# Changing a minibinder against a Listeria DUF1033 protein

The target is a DUF1033 family protein from Listeria innocua.

Target sequence: MTKWNVYLTKGEYEPWWFFEEWETSIQADFTFSEKEAAFAKYQELAEGLLRNYPNHQTKKDCLLAAWNEEEVEYCEDCEDDIQTFHGLILFFNGEVYQPTSEEKETIFKNVLTFA

Starting minibinder: NRERDERRVQRIYERLFRLFAMRYRDDFERIVERYGGLRRVSRRELRRIIDDLFRLLEERRRRADDAERRRIDRILEKMEQLRRELEEIERRNR

Predicted complex (target, then binder):
Amino acid sequence: MTKWNVYLTKGEYEPWWFFEEWETSIQADFTFSEKEAAFAKYQELAEGLLRNYPNHQTKKDCLLAAWNEEEVEYCEDCEDDIQTFHGLILFFNGEVYQPTSEEKETIFKNVLTFA
Amino acid sequence: NRERDERRVQRIYERLFRLFAMRYRDDFERIVERYGGLRRVSRRELRRIIDDLFRLLEERRRRADDAERRRIDRILEKMEQLRRELEEIERRNR
Repeated sequence: MTKWNVYLTKGEYEPWWFFEEWETSIQADFTFSEKEAAFAKYQELAEGLLRNYPNHQTKKDCLLAAWNEEEVEYCEDCEDDIQTFHGLILFFNGEVYQPTSEEKETIFKNVLTFA
Repeated sequence: NRERDERRVQRIYERLFRLFAMRYRDDFERIVERYGGLRRVSRRELRRIIDDLFRLLEERRRRADDAERRRIDRILEKMEQLRRELEEIERRNR
């Protein structure tokens, strides 16, 4: 069975760390059976993050972090602030989707920075 | 039990990340990359990561101004607490 998930996350780390119980950071889960619908939603959300936050970083293909340096929370255990990150994740059947070269150059070109 | 201790090891790893997250994120990432950029760590891997991070912070401390030295000293103190928690887990699982 084909399952696509587009997750928006909010938490103390970028989406690519996947520390234990990272799923508790999920703010929204958009589920699709069709690849094209998932890609369209991902692009919509990615464009929103890029518009609304001055800082962003892409890692591991379809993982996007966005943040505002002023959006911090005090970490008592750290005795320092910690950065709030807004993350975007694209899953295919429970794993981070890895775009093809063509997809990187066409569909994701304007929203992700591939290394 | 073993499962609970493994979760505690991951919690220590996450708490370690949080200590570096604001000011030393790139350093933390560089150290972790030596071990393959792990999402989850074994007890042995975590011990090695902690040791590497102590060494890194000691090097930074030598070059730091007073404000940075105080921050590093606080991080080192908290890292020592995490190291002791890991040692307790290691002792129970021998």

Every structure and outcome here reflects a computer model's view of the interface, not a laboratory measurement.

## F17E

The first candidate changes binder F17, in helix 1, which rests against target Y13, W17 and F19. F17E seems to diminish predicted affinity sharply. The glutamate reaches the same aromatic residues but brings a negative charge close to target E14. Burying a charge among rings, beside another acid, is probably costly.

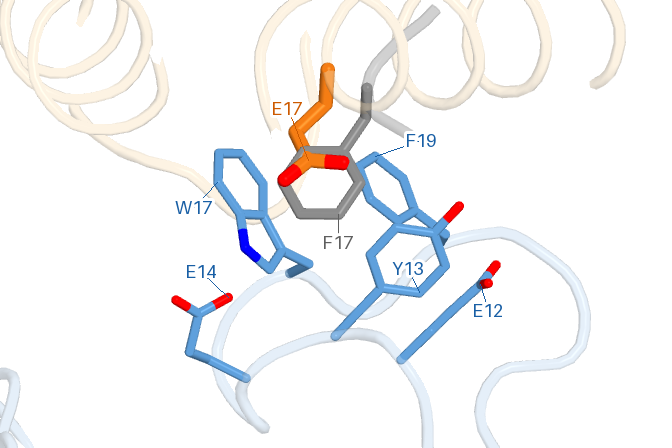
F17E beside target Y13, E14, W17 and F19, with the old side chain gray, the new one orange and target residues blue. Here and below, any dashes link polar atoms that lie close in one sampled model; the text goes by what most predictions agree on, which may be fewer bonds.

## E14S+F17M+R18K

In the parent's helix 1, E14 touches target F19, F17 meets the aromatic cluster, and R18 forms a salt bridge with target E12 while leaning on target I82. Upon E14S+F17M+R18K, the complex is predicted to form less readily. S14 adds a backbone hydrogen bond to target Y13, M17 keeps the aromatic contacts, and K18 keeps the salt bridge while also reaching target Y13 and C78. These contacts do not explain the decline.

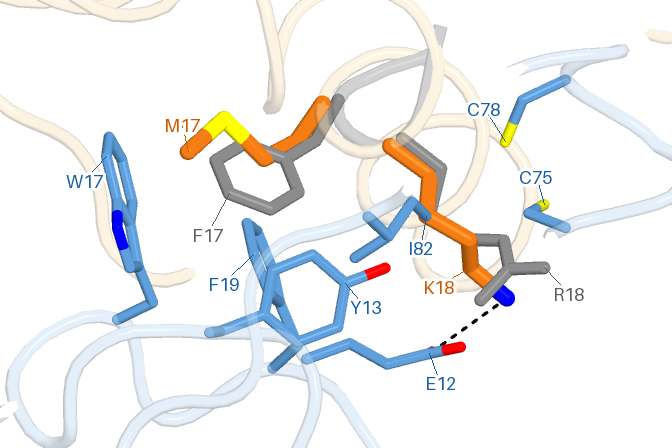
F17M and R18K with target E12, Y13, W17, F19 and I82.

## R18H+R25V+F28Y

Binder R18 pairs with target E12. In helix 2, R25 pairs with target E14 and lies against target F85, while F28 touches target W17. Honestly, the R18H+R25V+F28Y mutant looks like a large step backward in the prediction. The model cannot place it reliably on the target. Removing both arginines from their acidic partners may be responsible, but no change is isolated.

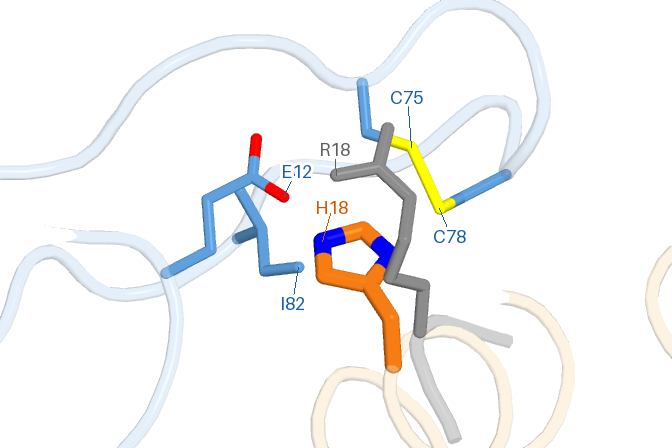
R18H, laid onto the parent's pose, near target E12, C75, C78 and I82.

## Q10R+R23K+R39T

Binder Q10, in helix 1, touches target E20. In the binder's loops, R23 pairs with target D80 and R39 lies along target F18. Our calculations indicate that Q10R+R23K+R39T disfavors complex formation. R10 gains a salt bridge to target E20, but K23 only grazes target D80 and T39 has no lasting contact. The loop losses plausibly outweigh the new charge pair.

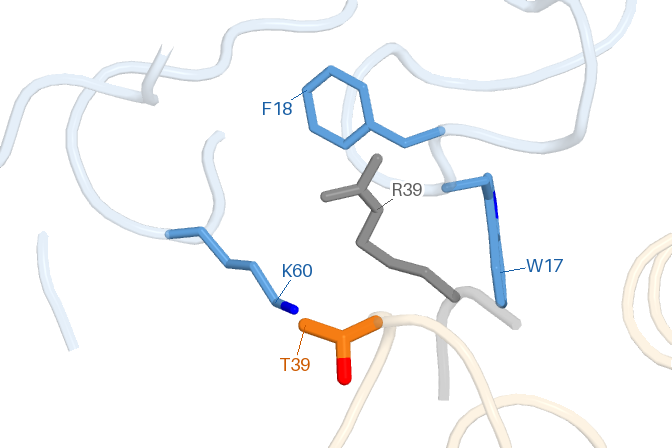
R39T near target W17, F18 and K60.

## R11K

Binder R11, in helix 1, makes no consistent contact with the target. For the R11K variant, the interface is predicted to bind no differently. The lysine just brushes target E21. Keeping a positive charge at the edge of the interface probably disturbs little.

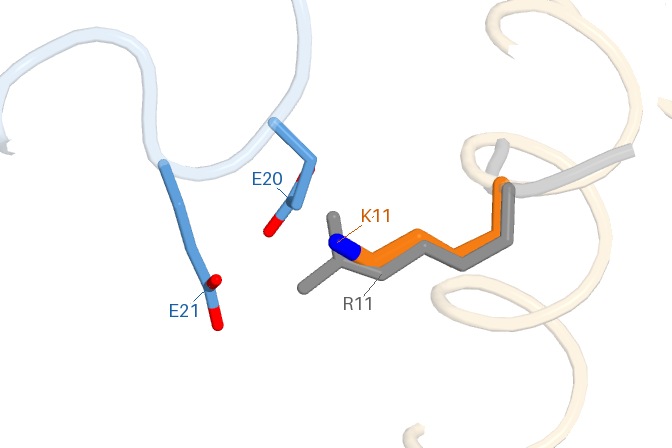
R11K near target E20 and E21.

## M22H

Binder M22, in the loop after helix 1, sits against target D80 and D81. M22H seems to diminish predicted affinity. Histidine keeps both neighbors and adds a hydrogen bond to the backbone of target D81. That bond may not repay the cost of stripping water from a polar ring.

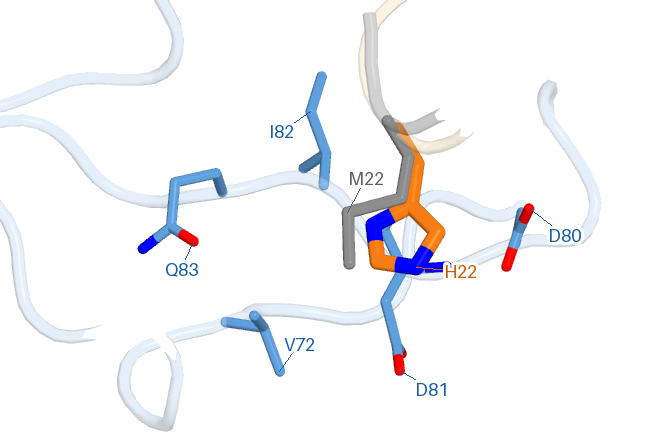
M22H beside target D80, D81, I82 and Q83.

## R40Q

Binder R40, a loop residue, forms a salt bridge with target E20. Upon R40Q, the modelled complex forms about as readily. Glutamine retains only a glancing contact, so the bridge appears dispensable, perhaps because water competes well for these charges. The parent stays unchanged.

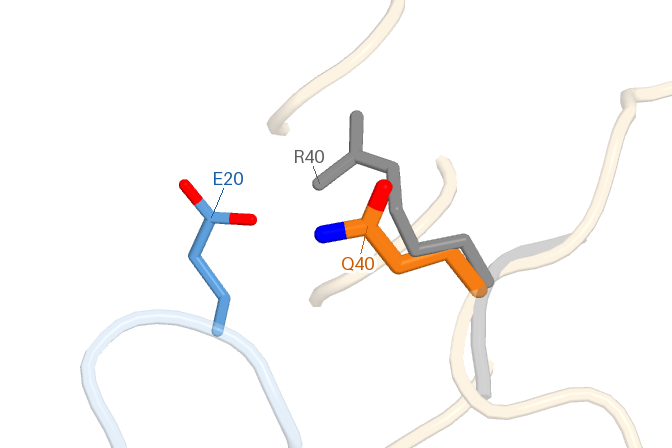
R40Q near target E20.

## R11H+R18F+F28M

In the parent, R11 has no regular partner, R18 engages target E12 and I82, and F28 meets target W17. The R11H+R18F+F28M mutant looks like a major setback in the model. H11 remains unengaged. F18 of the binder spreads across target E12, Y13, C75, C78 and I82 but cannot form the salt bridge, and M28 loses target W17. Either loss could matter, and the broader contact evidently does not compensate.

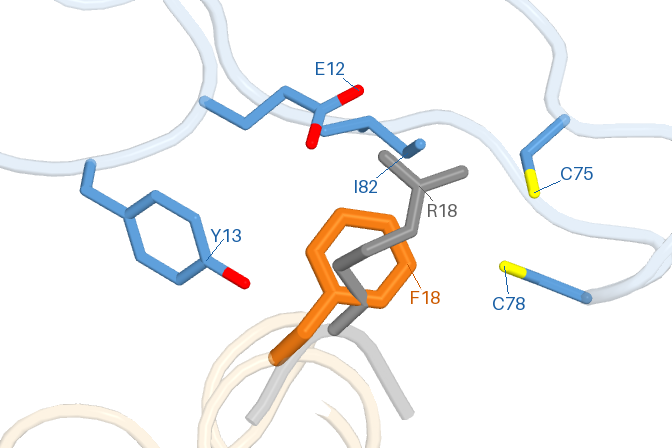
R18F among target E12, Y13, C75, C78 and I82.

## R25N+E29V+R40H

Binder R25 and R40 pair with target E14 and E20, respectively. Binder E29, in helix 2, pairs with target K59 and touches target W17. Our calculations indicate that R25N+E29V+R40H strongly disfavors complex formation. The binder shifts, and all these salt bridges disappear, although V29 still touches target W17. Since R40 was replaceable by glutamine, the helix 2 changes are the likelier cause.

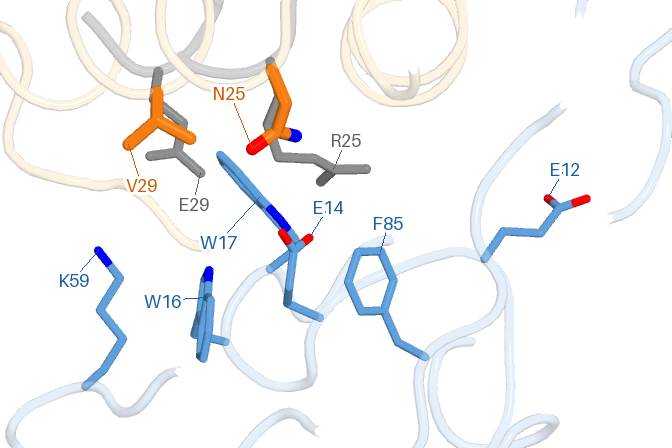
R25N and E29V near target E14, W17, K59 and F85.

## F17M

This candidate changes only binder F17, the partner of target Y13, W17 and F19. For the F17M variant, predicted binding is about the same. Methionine reaches the same rings, suggesting that a sizable nonpolar side chain can substitute for phenylalanine. It also points to E14S, R18K or their combination with M17 as the source of the earlier decline. The parent keeps F17.

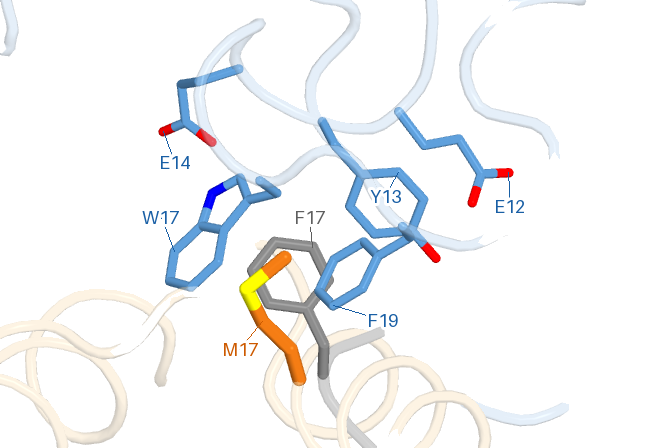
F17M against target Y13, W17 and F19.

## L38Y

Binder L38, in the loop after helix 2, has no persistent target contact. L38Y seems to enhance predicted affinity and becomes the parent. Tyrosine lies against target W16, W17 and K59, with a backbone hydrogen bond to target K60. A broad ring suits tryptophans and the hydrocarbon stem of lysine. This probably outweighs what is lost nearby, including binder E29's salt bridge and binder R39's contact with target F18.

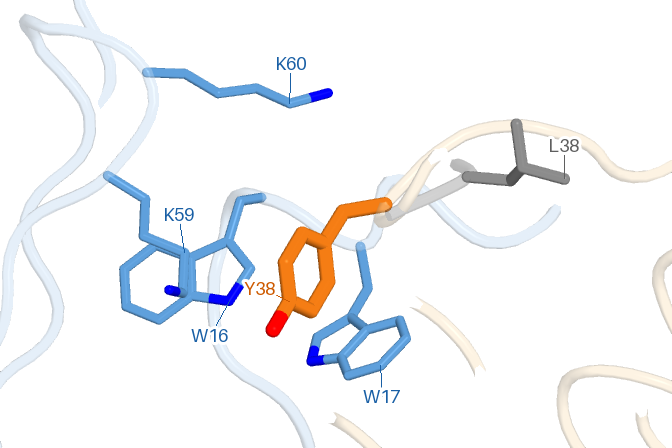
L38Y beside target W16, W17, K59 and K60, with the old binder laid onto the new pose.

## R25M

In the new parent, R25 still pairs with target E14 and rests on target F85. Upon R25M, the complex is predicted to form less readily. Methionine loses both partners and only skims target W17. The site likely needs arginine's positive tip as well as its length, consistent with the poor candidates carrying valine or asparagine here.

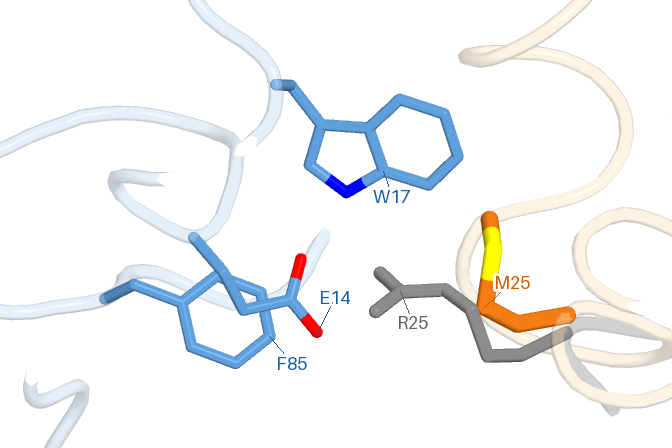
R25M near target E14, W17 and F85.

## E33D

Binder E33, in helix 2, makes only faint contact with target K59. In the model, the E33D mutant looks like a wash. The shorter aspartate loses that contact, which probably contributed little. The change is not kept.

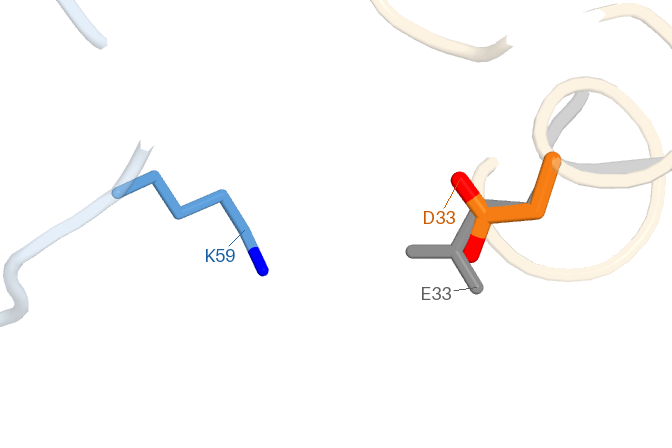
E33D near target K59.

## F17L+F28I+E29Q

Binder F17 meets the aromatic cluster, and F28 and E29 both touch target W17, with E29 also near the like-charged target E14. Our calculations indicate that F17L+F28I+E29Q disfavors complex formation. L17 keeps the cluster and Q29 hydrogen-bonds to target W16 and K59, but I28 loses target W17. That echoes M28 and suggests a need for phenylalanine's ring, although position 28 is never changed alone.

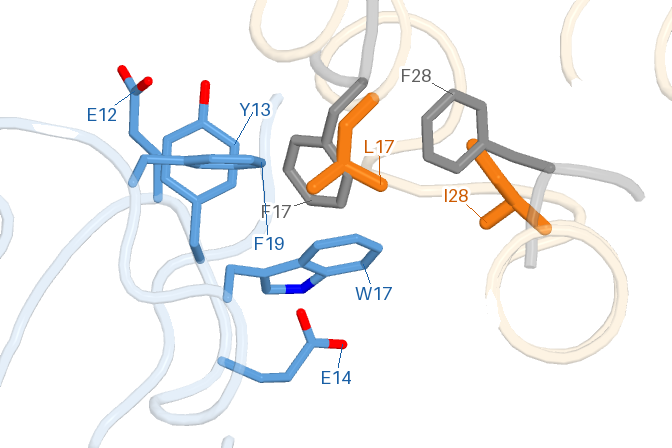
F17L and F28I near target Y13, W17 and F19.

## M22P

Binder M22 still lies against target D80 and D81. For the M22P variant, the interface is predicted to bind better, and this candidate becomes the parent. Proline keeps those neighbors and adds target C78 and I82. Binder E29 regains its salt bridge to target K59, while binder K78 loses its own to target E79. Unlike histidine, proline is compact and nonpolar, and it may stiffen the loop in a shape that fits.

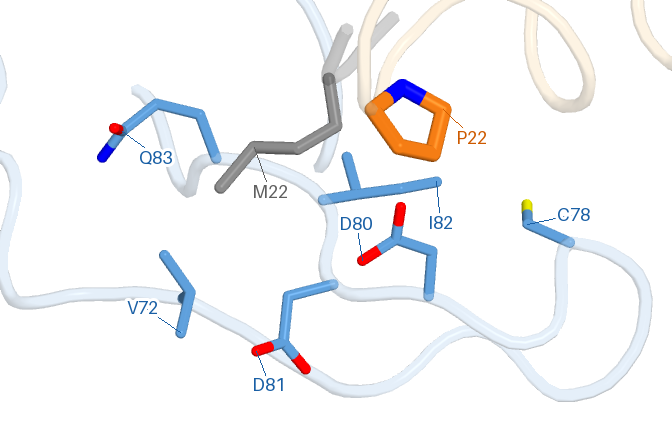
M22P against target C78, D80, D81 and I82.

## Q10N+E14L+V32A

Binder Q10 touches target E20, binder E14 touches target F19, and V32, in helix 2, grazes target W17. Q10N+E14L+V32A seems to enhance predicted affinity, and all three changes carry forward. N10 mostly withdraws, L14 contacts target Y13 and F19, and A32 settles against target W17. Binder R11 now pairs with target E21, and Y38 forms a backbone-to-backbone hydrogen bond with target F18. Leucine plausibly suits the rings better than an acid, and alanine may allow a closer approach, but the credit cannot be divided.

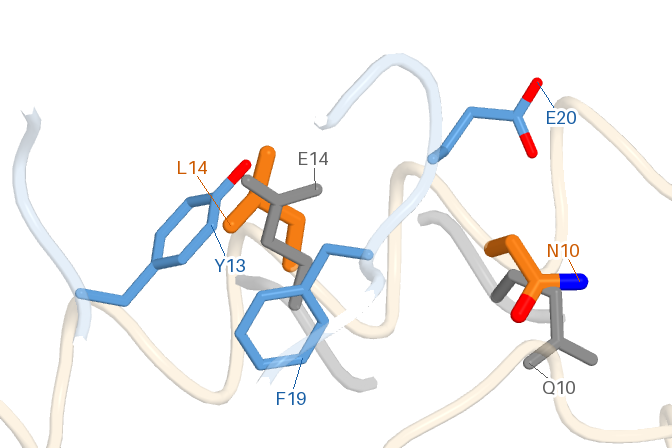
E14L and Q10N near target Y13, F19 and E20.

## Y38Q

Binder Y38 lies against target W16, W17 and K59, with its backbone bonded to that of target F18. Upon Y38Q, the modelled complex forms less readily. Glutamine, like the original leucine, makes no sustained contact. This supports the inference that the large ring is what engages this patch.

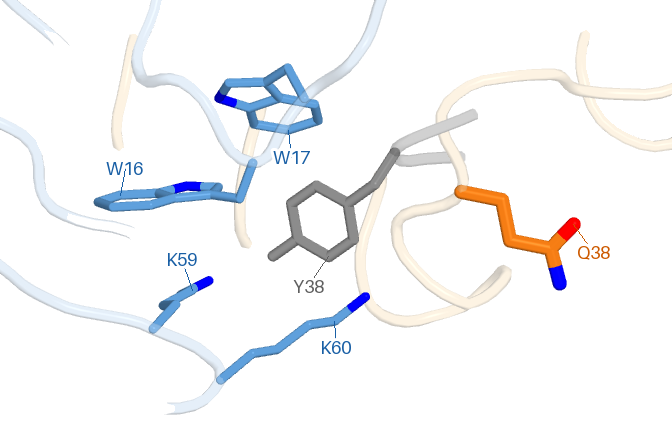
Y38Q near target W16, W17, K59 and K60.

## The resulting design

The best design carries Q10N+E14L+M22P+V32A+L38Y. It is predicted to bind far better than the starting minibinder, with a confidently modelled interface.

Final sequence: NRERDERRVNRIYLRLFRLFAPRYRDDFERIAERYGGYRRVSRRELRRIIDDLFRLLEERRRRADDAERRRIDRILEKMEQLRRELEEIERRNR

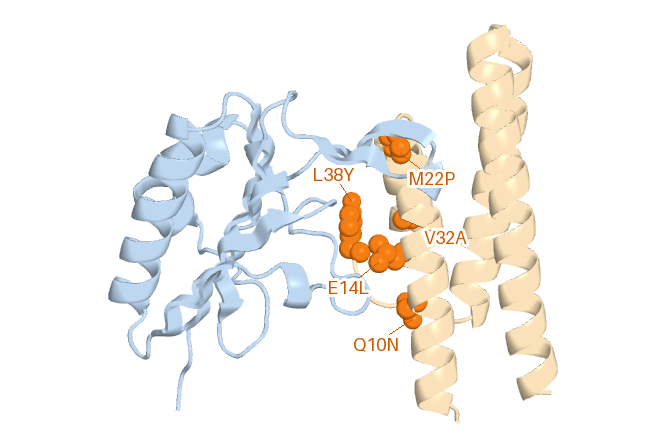
The final complex, with the target pale blue, the binder pale orange and the changed side chains as orange spheres.

## What this target wants

The predictions favor nonpolar cover for the target's aromatic loop. Binder position 17 takes phenylalanine or methionine against target Y13, W17 and F19, and position 38 prefers tyrosine beside target W16, W17 and K59. L14, F28 and A32 complete that cover, though their support comes only from combined changes. At binder position 22, the predictions favor proline against target C78 and D80 to I82.

Around these contacts, they favor arginines facing the target's acids. The evidence is clearest for binder R25 with target E14, and less direct for binder R18 with target E12 and R23 with target D80. Binder positions 11, 33 and 40 tolerate the mild single changes tried.

The predictions argue against an acid at binder position 17, histidine at 22, and giving up the arginine at 25 or the ring at 38. They also caution against judging a change by an added hydrogen bond or salt bridge, since several candidates gain one and still fare worse.